# Fitting a minibinder to a helix-turn-helix domain protein

This site poses a problem of mixed chemistry: hydrophobic side chains, which tend to be buried, lie among charged ones, which need water or a polar partner. The target is a helix-turn-helix domain protein from Flavobacteriaceae, and the binder has 86 residues. All structures and binding effects here come from calculation, not experiment.

Target sequence: MKSEIQLSVINIIRELRNDNDLSQAGFADIIGVSYGMIGNIESTKFSHKYTIEQLQKATQFFSFPFERLFMSELEASKNKREVIDLLIERIKIYDR

Starting binder: MKTLAEKLLELIEEEAEKLDDIKKALAEAAIFTALNSDFPPEEKREIYKEILVALLKKMAKEGGEEVSEEEIEEEAERYLERLEEE

In silico complex, binder last:
């Protein structure tokens, strides 16, 4: 079962994939996973989730700031101390 | 020679096997943000300690152990001191 934060991250990556007209198989090639893995990750039926390395590859490919996986665009535009404080707070409240 | 941030990232990957990848990713994002800042070295070190404290609290909770705030702070400081000596 995926946590709320894991689902949010997966949904962000799925939207980026769709916005760039990439199939699940095409995206799997980009981040170096098996062609069925993206479907398993995006499905609510499975517990598959992205690893840190996969998230790094995905965000680099899409030129998407890594912290935007965990906060809104408005939050990410704040000064660096505020961004750090939000990320640390997210660690504290994240149950899984 | 590795920076303190680089050593901390390696420690998180090695020692935090119990944490899922999202908690590790949050910590990594915070470390990278601090590393790319103009904060003085002492402020960066304090930020790294705050990150470690948050992670250690989560590890203790997931392990079913009750550990005082003071014990967590001391453990975080010991990790940083060890990394600085390497």
């Amino acid at each position: 079962m995926k946590s709320e934060i894991q689902l949010s991250v997966i949904n962000i990556i799925r939207e980026l994939r769709n916005d760039n007209d990439l199939s699940q198989a095409g995206f799997a090639d980009i981040i170096g996973v098996s062609y069925g893995m993206i479907g398993n990750i995006e499905s609510t039926k499975f517990s598959h989730k992205y690893t840190i390395e996969q998230l790094q590859k995905a965000t680099q490919f899409f030129s998407f700031p890594f912290e935007r996986l965990f906060m809104s665009e408005l939050e990410a535009s704040k000064n660096k101390r505020e961004v750090i404080d939000l990320l640390i707070e997210r660690i504290k409240i994240y149950d899984r | 020679m590795k920076t303190l941030a680089e050593k901390l990232l390696e420690l998180i990957e090695e020692e935090a096997e119990k944490l899922d990848d999202i908690k590790k990713a949050l910590a990594e994002a915070a470390i990278f943000t601090a590393l790319n800042s103009d904060f003085p070295p002492e402020e960066k070190r304090e930020i790294y300690k705050e990150i470690l404290v948050a992670l250690l609290k989560k590890m203790a909770k997931e392990g079913g152990e009750e550990v005082s705030e003071e014990e967590i702070e001391e453990e975080a400081e010991r990790y940083l001191e060890r990394l600085e000596e390497e």

Each round makes its swaps in the binder, building on the best design so far, and is compared with that design.

## Round 1: Ile33

Q: Does isoleucine in place of Thr33 favour binding or disfavour it?

A: It is predicted to favour it, and the swap is kept. On the binder's second helix, threonine rests against target Lys80 and Ile84. Isoleucine keeps Ile84 and exchanges Lys80 for Phe66 and Glu67. Replacing a hydroxyl with hydrocarbon probably suits this partly hydrophobic patch.

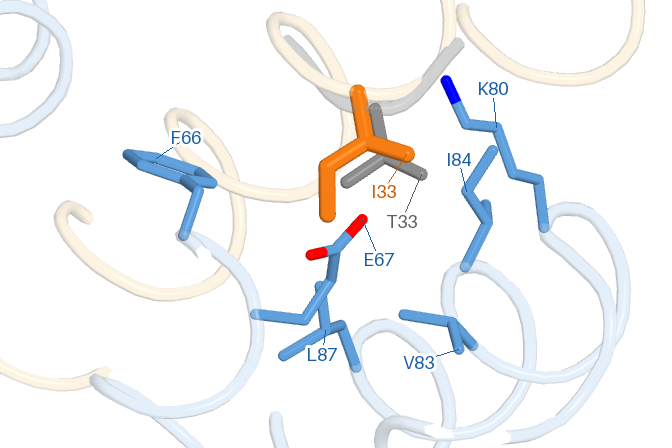
Isoleucine in place of Thr33 near target Phe66, Glu67 and Ile84, designs superimposed, with the old side chain gray, the new orange and target residues blue. These views use one predicted model apiece and draw its polar contacts as dashes; a bond that most other predictions lack is treated as absent in the text.

## Round 2: Ala47, Gln55 and Ile62

Q: With alanine in place of Ile47, glutamine in place of Leu55 and isoleucine in place of Glu62, does binding drop?

A: Yes, predicted binding drops sharply, and no reliable complex emerges. All three sit on the third helix. Ile47 lies against target Arg81 and Ile84, Leu55 grazes Ile91, and Glu62 has no lasting partner. Lost hydrophobic bulk may matter, but the swaps cannot be separated.

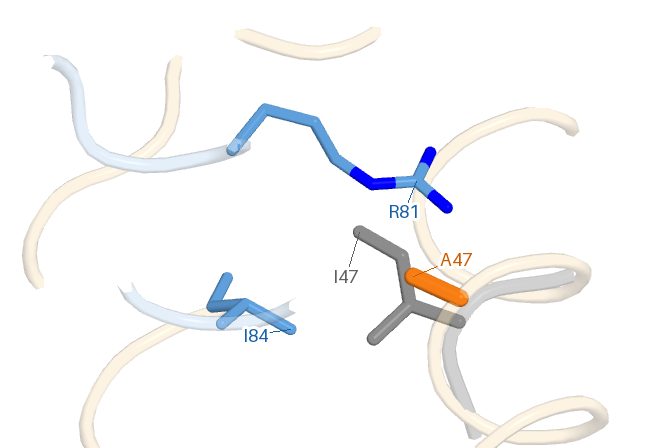
Alanine in place of Ile47 near target Arg81 and Ile84, designs superimposed.

## Round 3: Leu27 and Leu33

Q: Will the target be bound less tightly with leucine in place of both Ala27 and Ile33?

A: Yes, less tightly in the model. Leu27 leans on target Ile91, which alanine only brushes, but Leu33 keeps just Ile84, losing Phe66 and Glu67. Branching position may matter at 33, though either swap could be responsible.

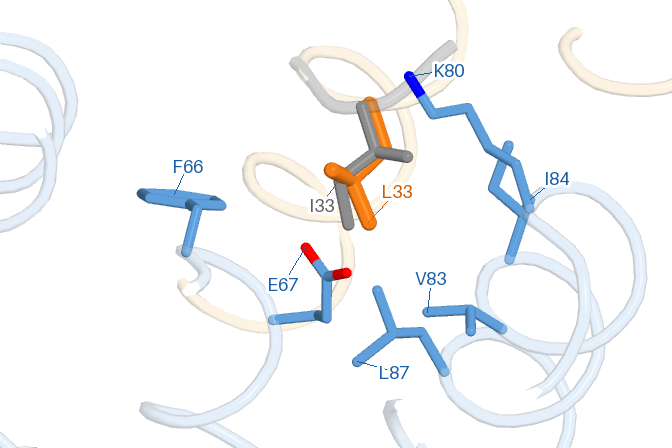
Leucine in place of Ile33 near target Phe66, Glu67 and Ile84.

## Round 4: Leu32, Val43 and Ala62

Q: With leucine in place of Phe32, valine in place of Glu43 and alanine in place of Glu62, is binding increased, decreased or unchanged?

A: Decreased, by prediction. Leu32 meets the same target residues as phenylalanine, Ile52, Gln56 and Phe66, with a smaller side chain. Val43 gives up a salt bridge to target Arg81, and position 62 still has no steady partner. The lost ring or charge could each contribute.

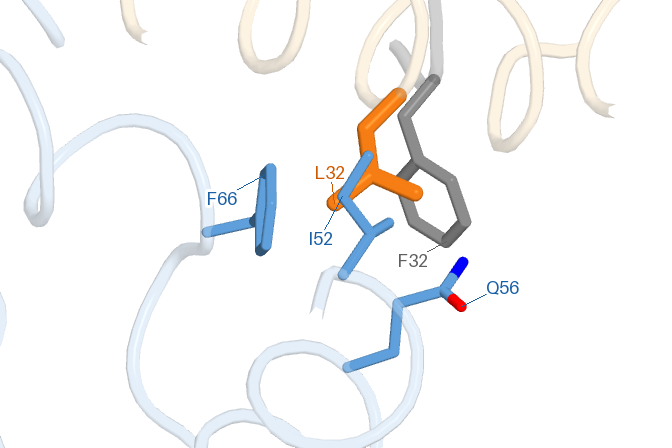
Leucine in place of Phe32 near target Ile52, Gln56 and Phe66.

## Round 5: Tyr39 and Leu47

Q: Would tyrosine in place of Phe39 and leucine in place of Ile47 be worth keeping?

A: Yes, predicted binding improves, and both carry forward. In a binder loop, Tyr39 stays against target Lys80 and Arg81, loses Ile84 and gains a hydrogen bond to Arg81's backbone. Leu47 retains isoleucine's contacts with Arg81 and Ile84, while binder Glu43 loses its salt bridge. The added hydroxyl may help, but neither swap is tested alone.

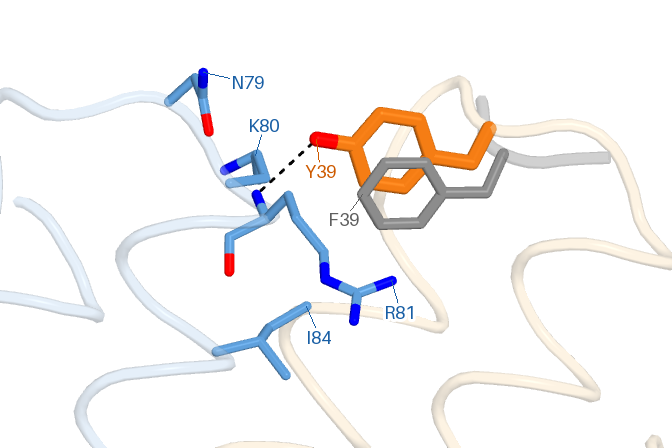
Tyrosine in place of Phe39 near target Lys80, Arg81 and Ile84.

## Round 6: Asn23 and Glu58

Q: Do asparagine in place of Lys23 and glutamate in place of Lys58 favour binding or disfavour it?

A: The model disfavours them. Asn23 settles against target Ile91, which lysine only skims. Lys58 offers a hydrogen bond to target Lys92's backbone and a salt bridge to Asp95. Glutamate loses both and puts negative charge beside Asp95, making it the likelier cause.

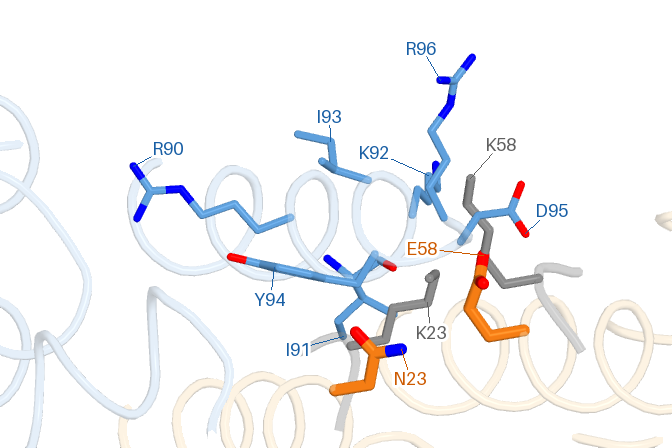
Glutamate in place of Lys58 and asparagine in place of Lys23 near target Ile91, Lys92 and Asp95.

## Round 7: Pro33 and Leu39

Q: Judge the variant with proline in place of Ile33 and leucine in place of Tyr39: does binding drop?

A: Yes, steeply in the prediction, with no dependable binding arrangement. Proline may distort the helix where Ile33 meets target Phe66, Glu67, Lys80 and Ile84. Leucine cannot supply tyrosine's hydrogen bond to target Arg81. Either could be costly.

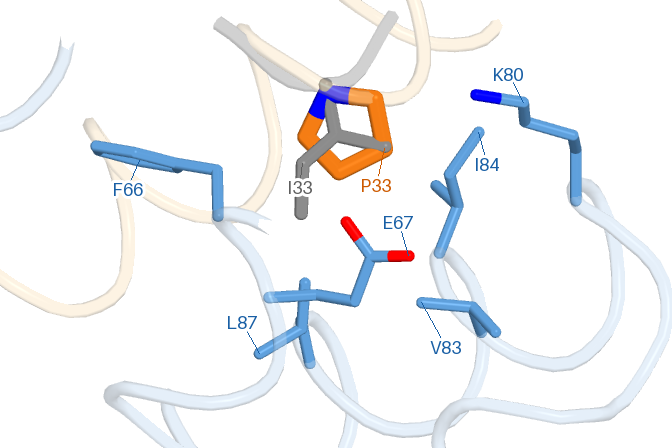
Proline in place of Ile33 near target Phe66, Glu67, Lys80 and Ile84.

## Round 8: Tyr28

Q: Will the target be bound less tightly with tyrosine in place of Glu28?

A: Yes, the calculation says less tightly. Both side chains touch target Ile52, so the ring finds no new partner. Along the second helix, contacts with target Phe66 and Phe70 appear while others with Ile5 and Tyr94 vanish. That exchange does not clearly explain the decline.

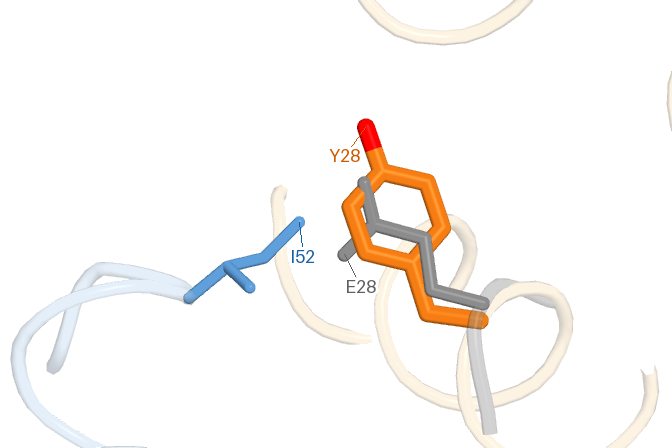
Tyrosine in place of Glu28 near target Ile52, designs superimposed.

## Round 9: Ser19, Val24 and Tyr28

Q: With serine in place of Leu19, valine in place of Lys24 and tyrosine in place of Glu28, is binding increased, decreased or unchanged?

A: Increased, by prediction, and all three are kept. The binder shifts position. Loop residue 19, previously without a steady partner, bonds backbone to backbone with target Ile52, as binder Ala16 does with Glu53. Val24 packs against Ile52 and removes a positive charge near target Lys49. Tyr28 leaves Ile52 for Phe66 and Gln56, hydrogen-bonding to the latter. Since tyrosine alone fares worse, the gain apparently needs one or both companions.

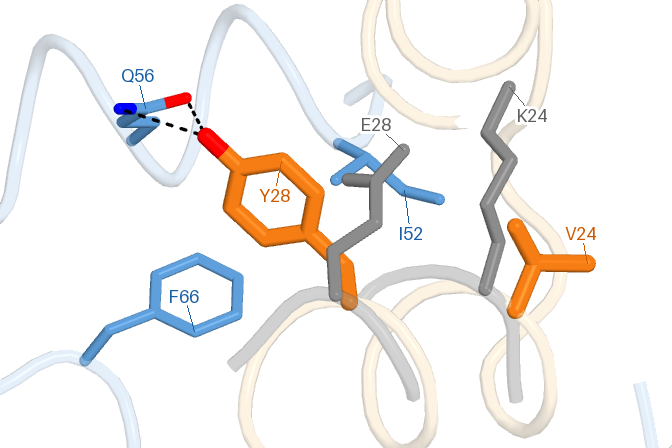
Tyrosine in place of Glu28 and valine in place of Lys24 near target Ile52, Gln56 and Phe66, designs superimposed.

## Round 10: Arg50

Q: Would arginine in place of Glu50 be worth keeping?

A: Yes, computed binding improves, and the swap stays. On the third helix, glutamate pairs with target Arg81 but sits near negative Asp85. Arginine reverses this, pairing with Asp85 while sitting near positive Arg81. It also lies against target Ile88, and that extra packing may tip the balance.

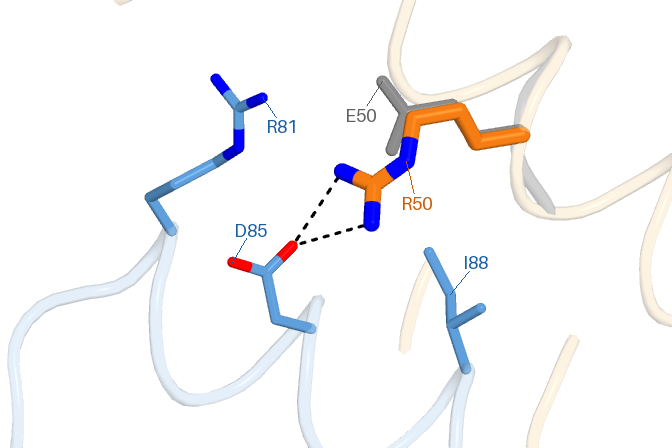
Arginine in place of Glu50 near target Arg81, Asp85 and Ile88.

## Round 11: Asn27

Q: Does asparagine in place of Ala27 favour binding or disfavour it?

A: The prediction strongly disfavours it, yielding no trustworthy complex. Alanine hardly reaches target Ile91, so lost contacts explain little. Asparagine is larger and less suited to helices, and may unsettle the second helix.

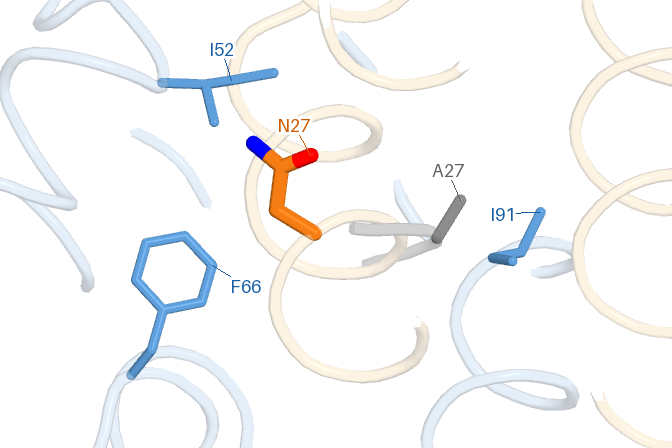
Asparagine in place of Ala27 near target Ile52, Phe66 and Ile91, designs superimposed.

## Round 12: His33 and Ser54

Q: Judge the variant with histidine in place of Ile33 and serine in place of Ala54: does binding drop?

A: Yes, predicted binding falls heavily, and the binder cannot be placed with confidence. Ile33 rests on target Glu67, Lys80 and Ile84, and Ala54 on Ile91. Both swaps bring polar groups to hydrophobic contacts, a plausible penalty at either position.

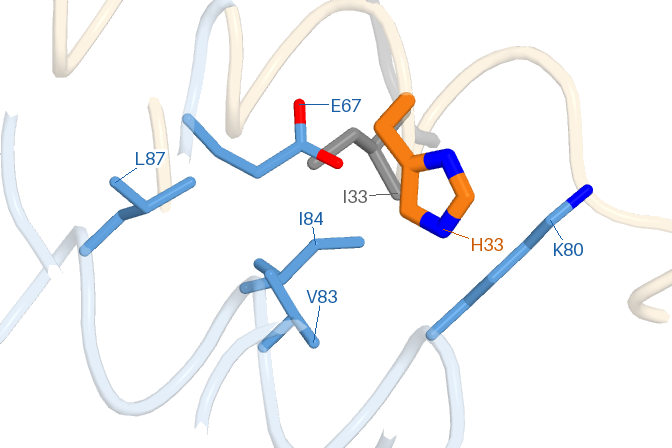
Histidine in place of Ile33 near target Glu67, Lys80 and Ile84, designs superimposed.

## Round 13: Val25

Q: Will the target be bound less tightly with valine in place of Ala25?

A: Yes, far less tightly in the model. Valine touches target Ile52 and Phe70 just as alanine does, but binder Ala16 and Ser19 lose their backbone bonds to target Glu53 and Ile52. The extra bulk probably wedges this snug region apart.

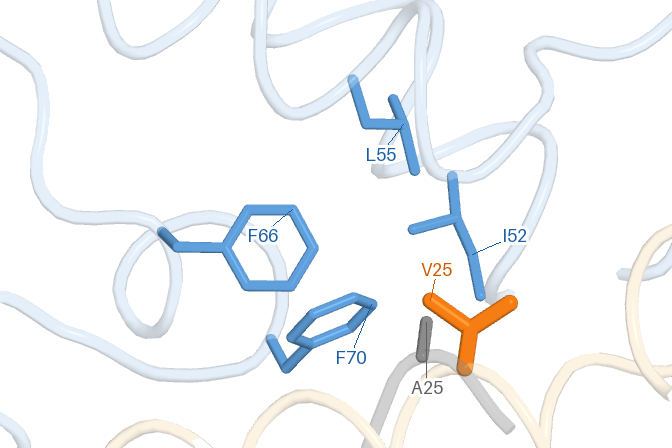
Valine in place of Ala25 near target Ile52 and Phe70.

## Round 14: Gln29 and Phe47

Q: With glutamine in place of Ala29 and phenylalanine in place of Leu47, is binding increased, decreased or unchanged?

A: Greatly decreased, by prediction. Gln29 keeps target Phe66 and Leu87 and adds a hydrogen bond to Glu67, while Phe47 keeps Arg81 and Ile84. However, binder Tyr28 loses target Phe66, and binder Ile33 loses Glu67. Crowding by either larger side chain may outweigh the new bond.

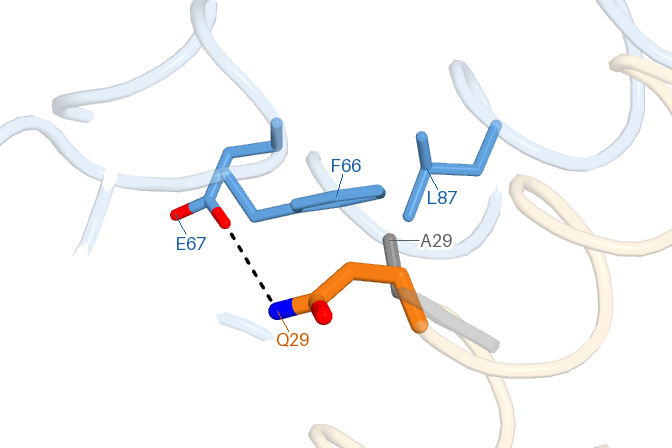
Glutamine in place of Ala29 near target Phe66, Glu67 and Leu87.

## Round 15: Val22

Q: Would valine in place of Ile22 be worth keeping?

A: No, computed binding declines sharply. At the start of the second helix, isoleucine nestles among target Ile5, Gln6, Phe70, Tyr94 and Arg96. Valine, one carbon smaller, misses Gln6 and Arg96, and the backbone bonds from binder residues 16 and 19 disappear. Filling this pocket seems to anchor the neighbouring stretch.

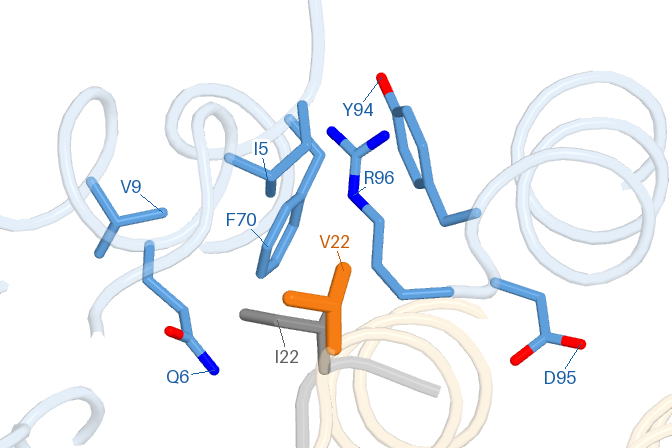
Valine in place of Ile22 near target Ile5, Gln6, Phe70, Tyr94 and Arg96.

## Round 16: Ser16 and Arg58

Q: Do serine in place of Ala16 and arginine in place of Lys58 favour binding or disfavour it?

A: Neither, the prediction suggests, so the best design so far stands. On the first helix, Ser16 keeps alanine's contacts and adds a backbone bond to target Ile52. Arg58 preserves lysine's hydrogen bonds to the backbone of target Lys92 and Tyr94, adding Ile91. These extra bonds bring no evident gain.

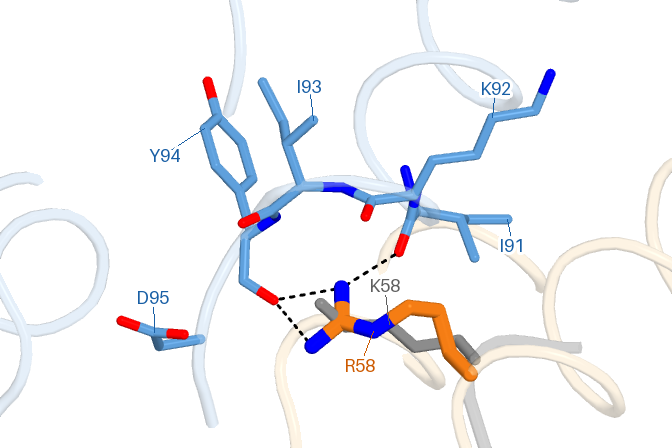
Arginine in place of Lys58 near target Ile91, Lys92 and Tyr94.

## Round 17: Ser16 and Gln21

Q: Judge the variant with serine in place of Ala16 and glutamine in place of Asp21: does binding drop?

A: Yes, severely in the model, leaving no credible complex. Ser16 appears tolerated in the previous round, so suspicion falls on Gln21. Asp21 only grazes target Ile52 and Arg96, but it directly precedes the second helix, where aspartate may stabilise the first turn.

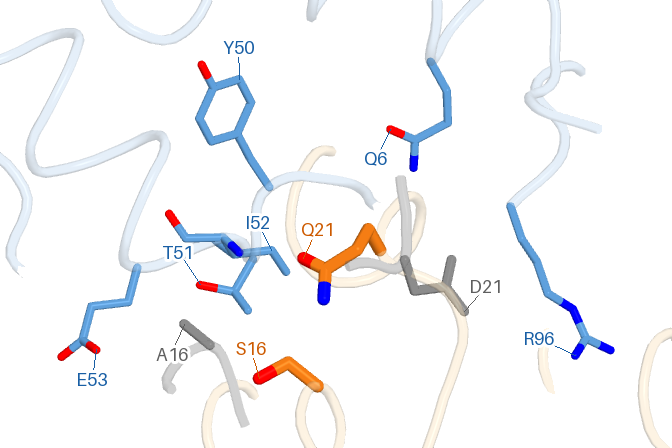
Serine in place of Ala16 and glutamine in place of Asp21 near target Ile52, Glu53 and Arg96, designs superimposed.

## Round 18: Glu33 and Glu78

Q: Will the target be bound less tightly with glutamate in place of both Ile33 and Arg78?

A: Yes, less tightly by prediction. Glu33 turns packing against target Lys80 into a salt bridge, but brings charge beside Glu67 and against hydrophobic Val83 and Ile84. Binder Asn36 also loses its hydrogen bond to Lys80. Position 78 has no steady target contact either way, so Glu33 is the likelier cause.

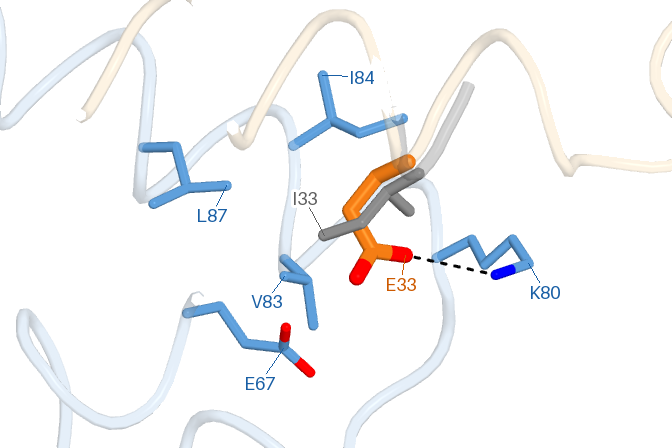
Glutamate in place of Ile33 near target Glu67, Lys80, Val83 and Ile84.

## What this target wants

The best design overall comes from round 10 and carries Ser19, Val24, Tyr28, Ile33, Tyr39, Leu47 and Arg50. It is predicted to bind far better than the start, with a confidently modelled interface.

Final binder: MKTLAEKLLELIEEEAEKSDDIKVALAYAAIFIALNSDYPPEEKRELYKRILVALLKKMAKEGGEEVSEEEIEEEAERYLERLEEE

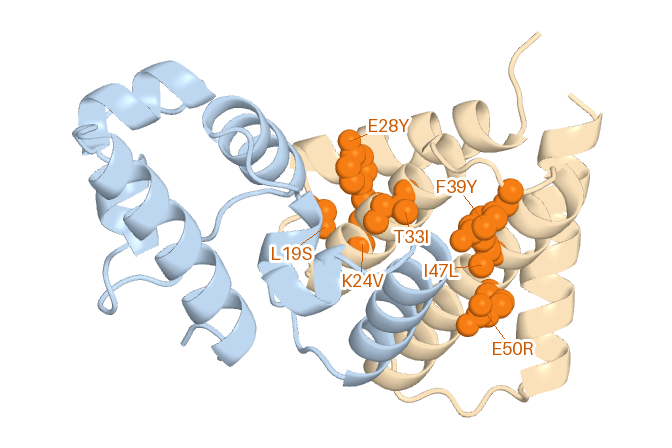
The whole final complex, with the target pale blue, the binder pale orange and side chains that differ from the start as orange spheres.

The predictions favour a closely fitted hydrophobic second helix. Binder position 22 wants isoleucine by target Phe70 and Tyr94, and 33 wants isoleucine by Ile84. Between them, Leu26 covers target Phe70 and Ile91, while positions 25, 27 and, less certainly, 29 do best as alanine.

Around that core, the models favour Arg50 reaching target Asp85 and Ile88, and lysine or arginine at 58 bonding to the backbone at Lys92 and Tyr94. Binder Tyr39 and Leu47 are favoured as a pair by target Arg81. Likewise, Ser19, Val24 and Tyr28 work as a group around target Ile52 and Gln56.

The predictions argue against shrinking binder Ile22, enlarging the snug alanines and, more tentatively, replacing Asp21, making position 33 polar or making 58 acidic. An added hydrogen bond or salt bridge seems a poor trade when it disturbs the packing nearby.